Changing a minibinder against a bacterial chemoreceptor zinc-binding protein

Target, a bacterial chemoreceptor zinc-binding domain-containing protein (possibly one domain of it): MLHSEEIKNTIGAHGIWKQRLRRAIESGNGDFTVDKIKVDHQCDFGKWLHSLSSDEKNSPHWHNIQQLHAKFHIEAARLFELATQGKQQEALDAMLIGGDFARLSGQLTMAMVKWKSTIT

Starting binder, 72 residues: QKKYTAKAKKYENYMKKFEKVEDKYGEVMMRRRRRRGRGGGRPEEEEDEEELDELEARLLELKAQIDRVAQQ

In silico complex, binder last:
Amino acid sequence: MLHSEEIKNTIGAHGIWKQRLRRAIESGNGDFTVDKIKVDHQCDFGKWLHSLSSDEKNSPHWHNIQQLHAKFHIEAARLFELATQGKQQEALDAMLIGGDFARLSGQLTMAMVKWKSTIT
Amino acid sequence: QKKYTAKAKKYENYMKKFEKVEDKYGEVMMRRRRRRGRGGGRPEEEEDEEELDELEARLLELKAQIDRVAQQ
Repeated sequence: MLHSEEIKNTIGAHGIWKQRLRRAIESGNGDFTVDKIKVDHQCDFGKWLHSLSSDEKNSPHWHNIQQLHAKFHIEAARLFELATQGKQQEALDAMLIGGDFARLSGQLTMAMVKWKSTIT
Repeated sequence: QKKYTAKAKKYENYMKKFEKVEDKYGEVMMRRRRRRGRGGGRPEEEEDEEELDELEARLLELKAQIDRVAQQ
């Protein structure tokens, strides 16, 4: 059974994860690798999303969010790879509003907030 | 062309606001986690839950504004 508290935690975790990635790109340090970032099942958001029951996974909300989350991780991995190639400023510029990273992140959070609004 | 530029600017401004609220949501969640770990009292829990509810309502409002601009 889907609970609004779980969605709150997931929205928060997404924001925190995004801040950690930005810091890692800025500093060149962090506990990230391109391969780990690409795999959307390894973050807390992804673990939660894939732990849901088959009934919960039948929701159009789940399918939309799963696709956005996977695309977001692919774009995040692309930006981190740029940073590992010495192109840190290019990666940071690509994170600004107007780029795919910000668009996918915003779409993901909007979809989560909408999904939460449908739960009693 | 000027209409497209104004629409894109409006969309970007709403997205910036959305991102700021999203960041604040994460900060309040971290504060809630710290307070729960310290055995925070009922007033602190009520404060955190009220703020999270307000931020969520703001995210929904901004989403509606962003969707409306995108449809124009």

The site spans two helical stretches of the target, Lys8 to Arg23 and Ala102 to Lys116, along with loop residues Ile97 and Gly98. The binder meets it with two helices. All structures and binding effects here are predicted by computation, and none is measured in a laboratory. Each step changes one binder residue and is compared with the working design, the best so far.

Step 1. Q: Arg36, in the binder's first helix, forms a salt bridge with target Glu5. What does Arg36→Leu do? A: It comes out behind in the prediction. Leucine finds no steady partner, and binder Met29 and Arg32 both lose touch with target Asn9. This end of the helix may loosen as a whole.

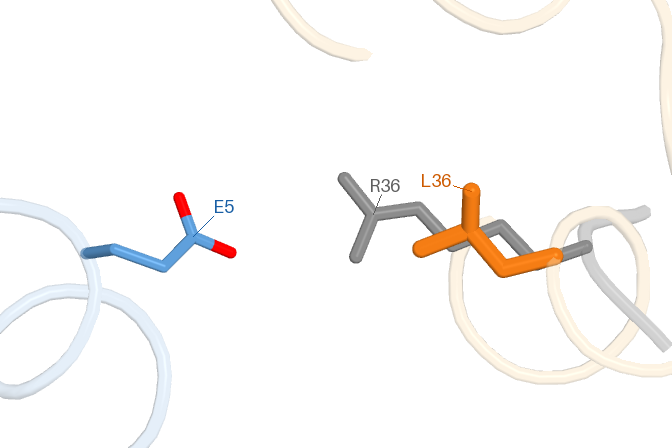
Arg36→Leu near target Glu5, with the old side chain gray, the new one orange and target residues blue. The close-ups each come from a single predicted structure, whose polar contacts are dashed; a bond that most other predictions lack is treated as absent in the text.

Step 2. Q: In the second helix, Glu56 lies against target Lys116 and pairs with its charge. How does Glu56→His fare? A: It is predicted to be neutral. Histidine rests on target Val113 and Lys116, which may compensate for the lost charge pair. The bridge from binder Arg36 to target Glu5 also disappears, so its loss alone may not explain step 1.

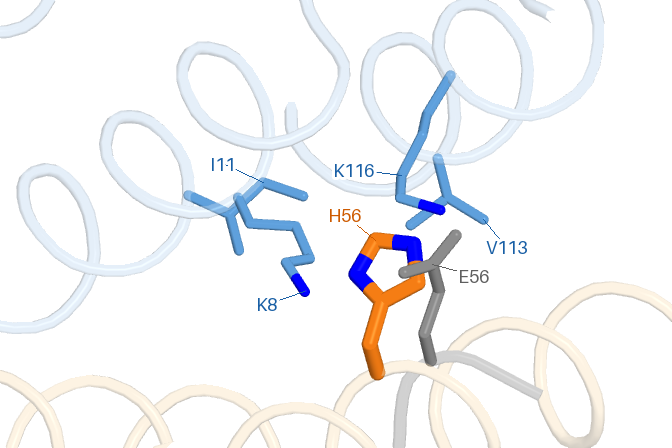
Glu56→His with target Lys8, Ile11, Val113 and Lys116.

Step 3. Q: What about Glu56→Lys, replacing the same partner of target Lys116? A: The variant comes out far behind in the prediction, and the model cannot place it on the target with confidence. There are no reliable contacts to read, but a positive charge near target Lys116 and Lys8 is probably repelled in a way that mostly uncharged histidine is not.

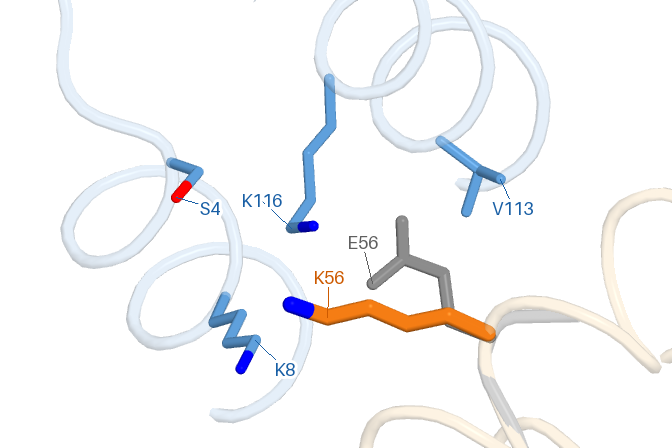
Glu56→Lys overlaid on the working design's pose, with target Ser4, Lys8, Val113 and Lys116.

Step 4. Q: Glu19, in the first helix, makes a salt bridge to target Arg22. What follows from Glu19→Lys? A: The prediction is essentially unchanged. Lysine settles against target Ile97 and Ala102, where its long hydrocarbon stem may offset the missing bridge. Binder Arg36 again lets go of target Glu5.

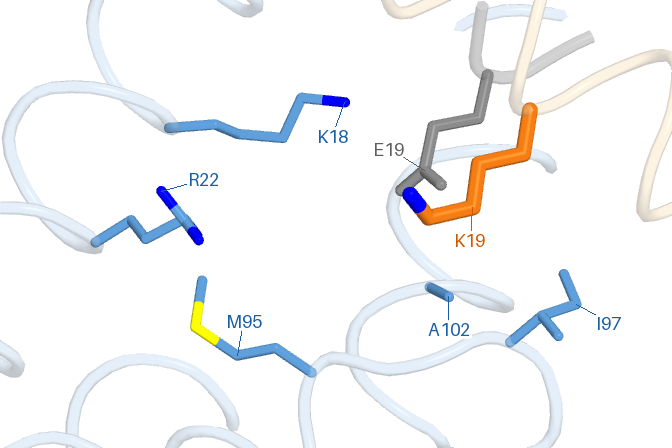
Glu19→Lys with target Lys18, Arg22, Met95, Ile97 and Ala102.

Step 5. Q: Lys16, a turn earlier, only grazes target Ile97. What is the effect of Lys16→Val? A: It is computed to be neutral. Valine makes a firmer nonpolar contact with that loop residue, apparently too small a gain to matter.

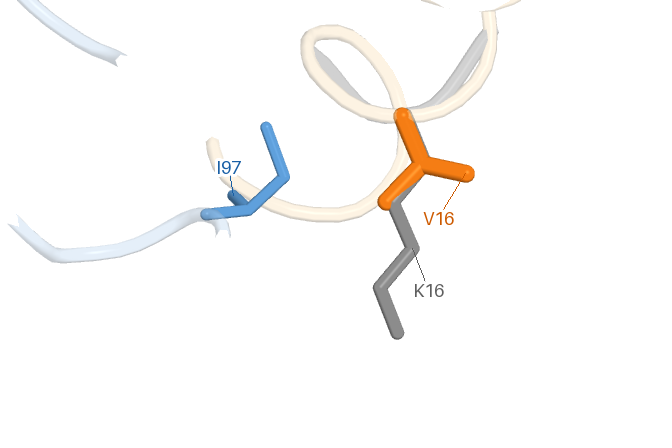
Lys16→Val beside target Ile97.

Step 6. Q: Arg32, in the first helix, has a salt bridge to target Glu5 and a hydrogen bond to target Asn9. How does Arg32→Thr compare? A: The variant is expected to be a weaker binder. Threonine keeps neither contact, probably because it is uncharged and too short to span the gap.

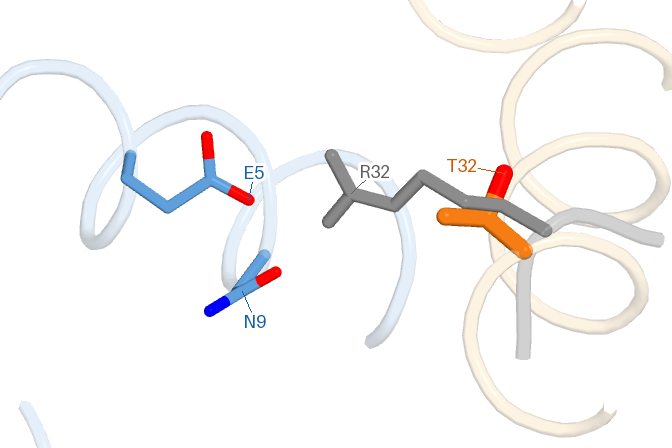
Arg32→Thr with target Glu5 and Asn9.

Step 7. Q: Lys63, in the second helix, leans on target Met110. What happens with Lys63→Met? A: The change is computed to be favorable and enters the working design. Methionine covers both Met110 and Val113 on the target, although binder Leu59 loses its contact with the latter. An uncharged side chain likely suits this greasy patch, and it avoids placing a positive charge near target Lys114.

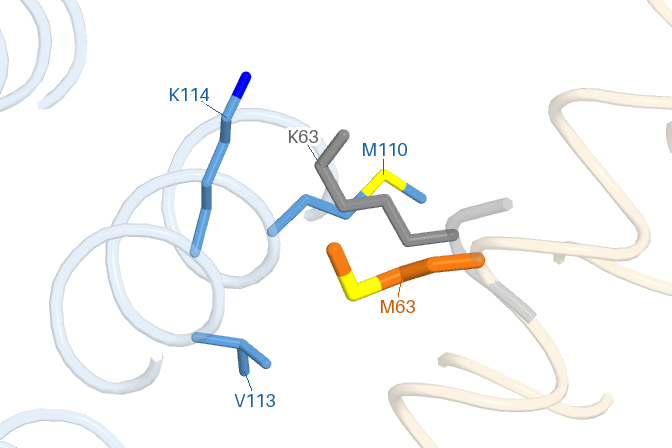
Lys63→Met with target Met110, Val113 and Lys114.

Step 8. Q: Asp23, midway along the first helix, brushes target Gln19. Does Asp23→Asn matter? A: The prediction hardly moves. Asparagine only skims target Gly15 and Gln19, so the acid seems to contribute little at this stage.

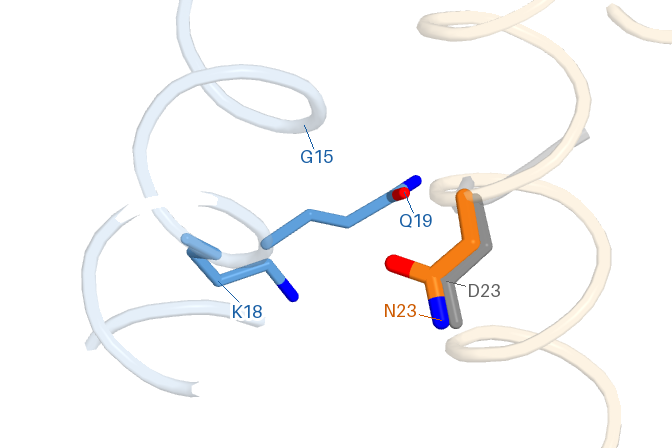
Asp23→Asn with target Gly15, Lys18 and Gln19.

Step 9. Q: Tyr25, in the first helix, lies over target Lys8, Ile11 and Gly12. How does Tyr25→Trp do? A: It is predicted to be neutral. Tryptophan covers the same residues and adds a hydrogen bond to the backbone of target Lys8, while binder Arg32 no longer sits close to that lysine's like charge. The contacts do not explain why these apparent gains bring nothing.

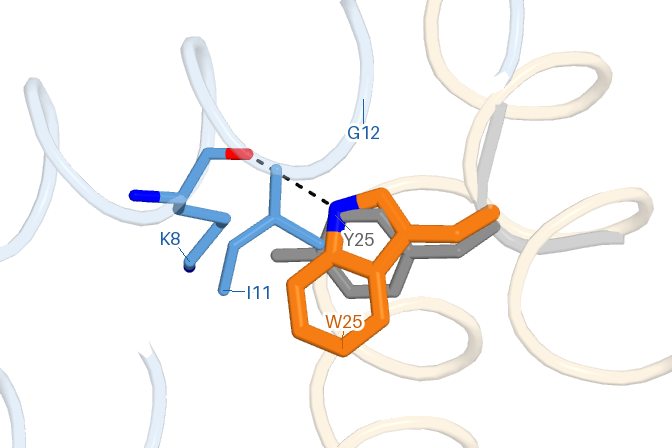
Tyr25→Trp with target Lys8, Ile11 and Gly12.

Step 10. Q: Glu22, in the first helix, pairs with target Lys18 and both touches and hydrogen-bonds to target Thr109. What comes of Glu22→Asp? A: It comes out ahead in the prediction and joins Met63 in the working design. Aspartate keeps those contacts and adds a hydrogen bond to target Ser105. Binder Glu12 and Met15 trade target Ile97 for Arg103, the glutamate forming a salt bridge. Binder Lys16 reaches target Gly98, and binder Tyr25 leaves target Lys8. The shorter acid seems to fit this polar cluster better and reseat the helix.

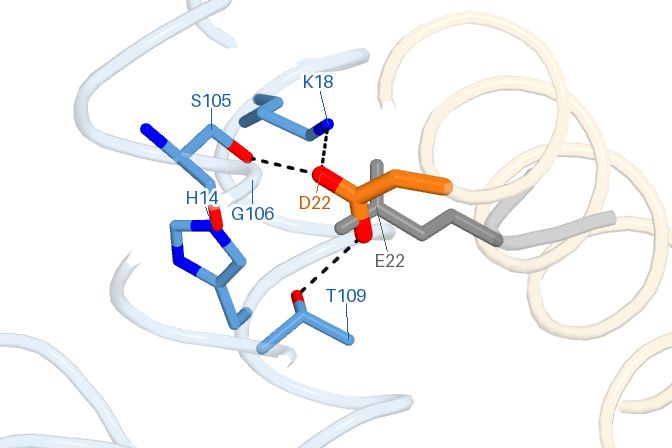
Glu22→Asp with target His14, Lys18, Ser105, Gly106 and Thr109.

Step 11. Q: Met63 now touches target Met110, Val113 and Lys114. What does Met63→Ile do? A: The two come out level in the prediction, so methionine stays. Isoleucine holds the same partners, while binder Ile66 gains target Met110 and binder Asp67 pairs with target Lys114. Nonpolar character appears to matter more here than exact shape.

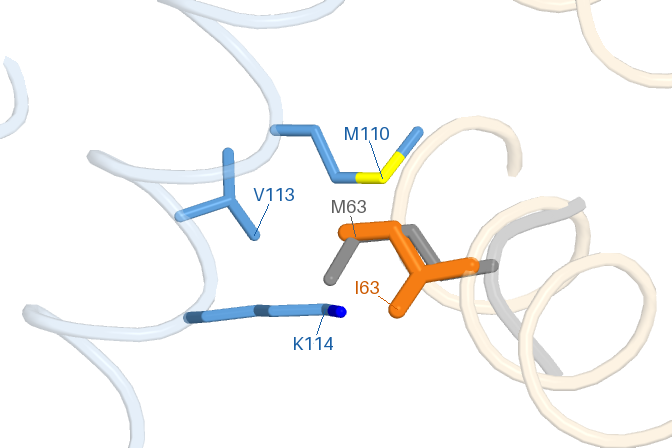
Met63→Ile with target Met110, Val113 and Lys114.

Step 12. Q: Tyr25 now rests only on target Ile11. How does Tyr25→Asn fare? A: It is computed to be neutral, although asparagine scarcely reaches that residue. Binder Glu56 picks up a bridge to target Lys8 as binder Glu49 loses one, and binder Leu60 leaves target Val113. The ring seems to carry little of the interface.

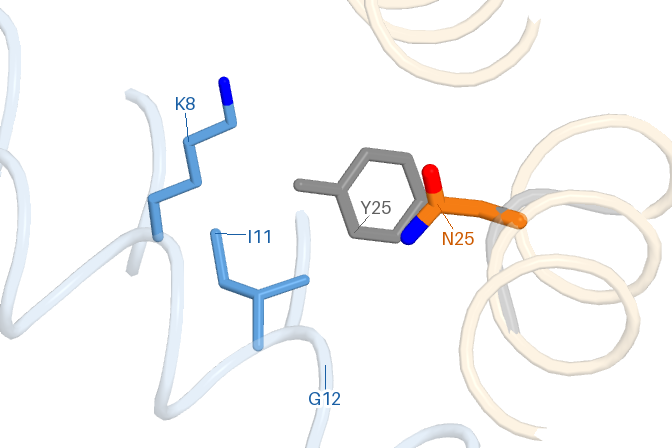
Tyr25→Asn with target Lys8, Ile11 and Gly12.

Step 13. Q: Ala8, early in the first helix, has no lasting contact with the target. What is the result of Ala8→Arg? A: The prediction stays about the same. Arginine finds no partner either, presumably because the position is too far from the site.

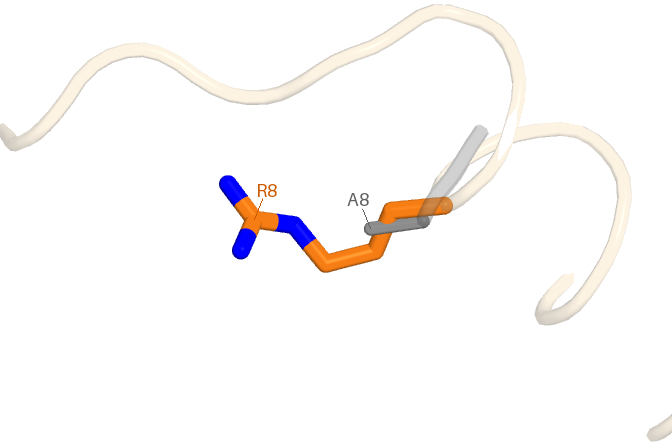
Ala8→Arg, with no target residue close enough to draw.

Step 14. Q: Glu19 now lies against target Ile97, Ala102 and Arg103, bridging to the arginine and hydrogen-bonding to the backbone of target Gly98. What happens with Glu19→Ser? A: The change is predicted to be strongly deleterious. Serine only grazes target Ile97 and Ala102. Binder Glu12 and Met15 lose target Arg103, and binder Lys16 loses target Gly98, undoing the gains of step 10 in this region. Serine probably lacks the reach to hold this network together. Lysine, tolerated in step 4, is long, but it was also tested before these contacts formed, so length and charge cannot be separated.

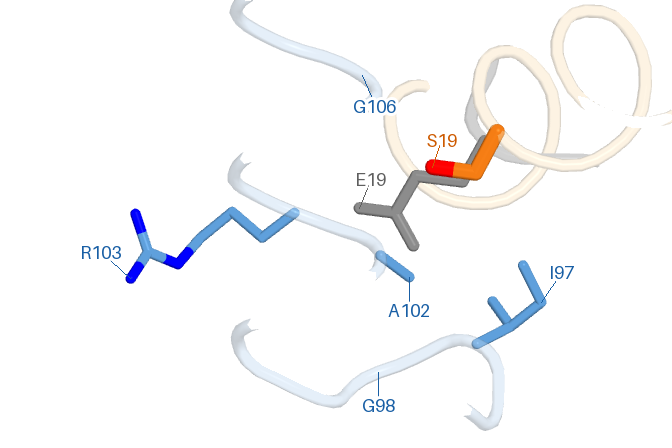
Glu19→Ser with target Ile97, Gly98, Ala102, Arg103 and Gly106.

Step 15. Q: Glu27, in the first helix, makes glancing contact with target Gln19. How does Glu27→Asn compare? A: It is predicted to be neutral. Asparagine forms a hydrogen bond to that glutamine, but such a bond at the rim may do little more than replace one to water.

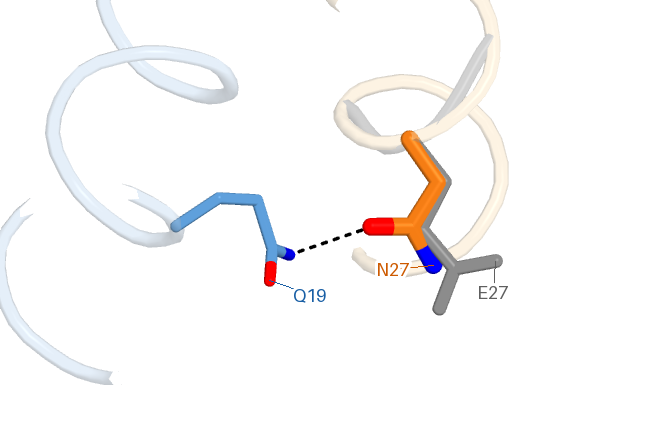
Glu27→Asn beside target Gln19.

Step 16. Q: What about Tyr25→Phe, which removes the hydroxyl from the ring on target Ile11? A: It finishes even in the prediction. Phenylalanine spreads over target Lys8, Ile11 and Gly12, while binder Ile66 meets target Met110 and binder Asp67 pairs with target Lys114. As with tryptophan and asparagine, the fit appears indifferent to this side chain.

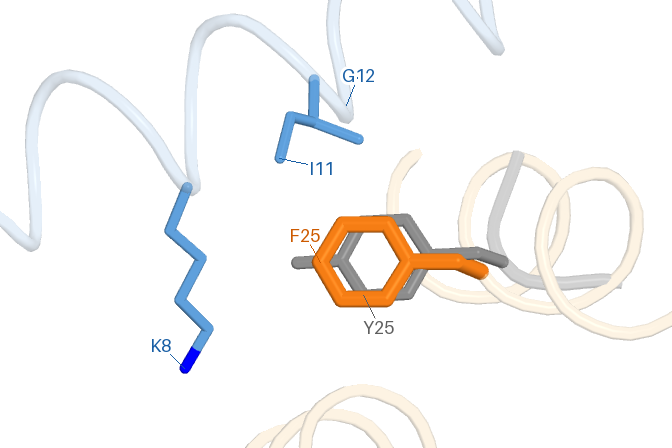
Tyr25→Phe with target Lys8, Ile11 and Gly12.

Step 17. Q: Arg33, in the first helix, lies along target Ile16. What does Arg33→Lys do? A: It is computed to be neutral. Lysine keeps the contact, which likely needs only the hydrocarbon stem that both residues offer.

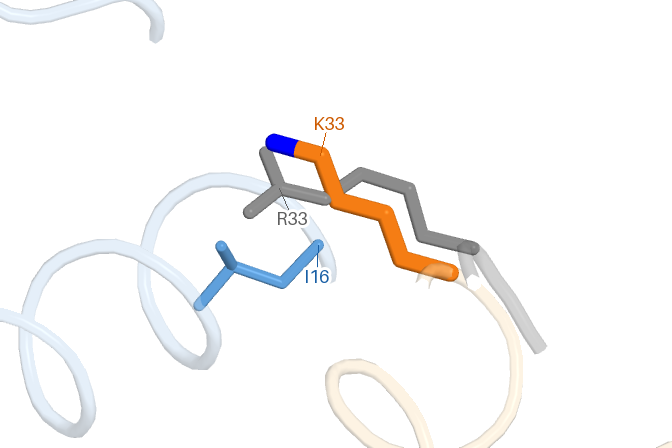
Arg33→Lys beside target Ile16.

The best design overall carries Lys63→Met and Glu22→Asp. It is expected to be a much stronger binder than the start, and its interface is modelled with confidence.

Final binder: QKKYTAKAKKYENYMKKFEKVDDKYGEVMMRRRRRRGRGGGRPEEEEDEEELDELEARLLELMAQIDRVAQQ

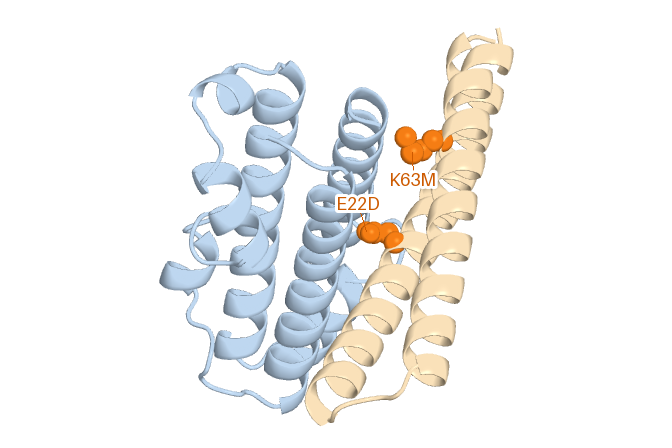
The final complex, target pale blue and binder pale orange, with the side chains that differ from the start as orange spheres.

What does this target want from a binder? The predictions favor acids facing its positive residues. A short one, binder Asp22, suits the cluster of target Lys18, Ser105 and Thr109. Binder Glu19 needs its reach to hold target Arg103 and the neighboring loop, with binder Glu12 alongside. Binder Glu49 and Asp53 meet target Lys8, and binder Glu56 meets target Lys116, though histidine also serves there.

The target's Met110 and Val113 patch favors a nonpolar residue at binder position 63, either methionine or isoleucine, with binder Met15, Phe18 and Leu60 adding cover. Near target Glu5 and Asn9, the predictions favor keeping binder Arg32 and Arg36.

Binder positions 8, 16, 23, 25, 27 and 33 tolerate the changes tried, and extra contacts there bring no predicted gain. The predictions argue against threonine at binder position 32, leucine at 36 and, above all, lysine at 56 or serine at 19.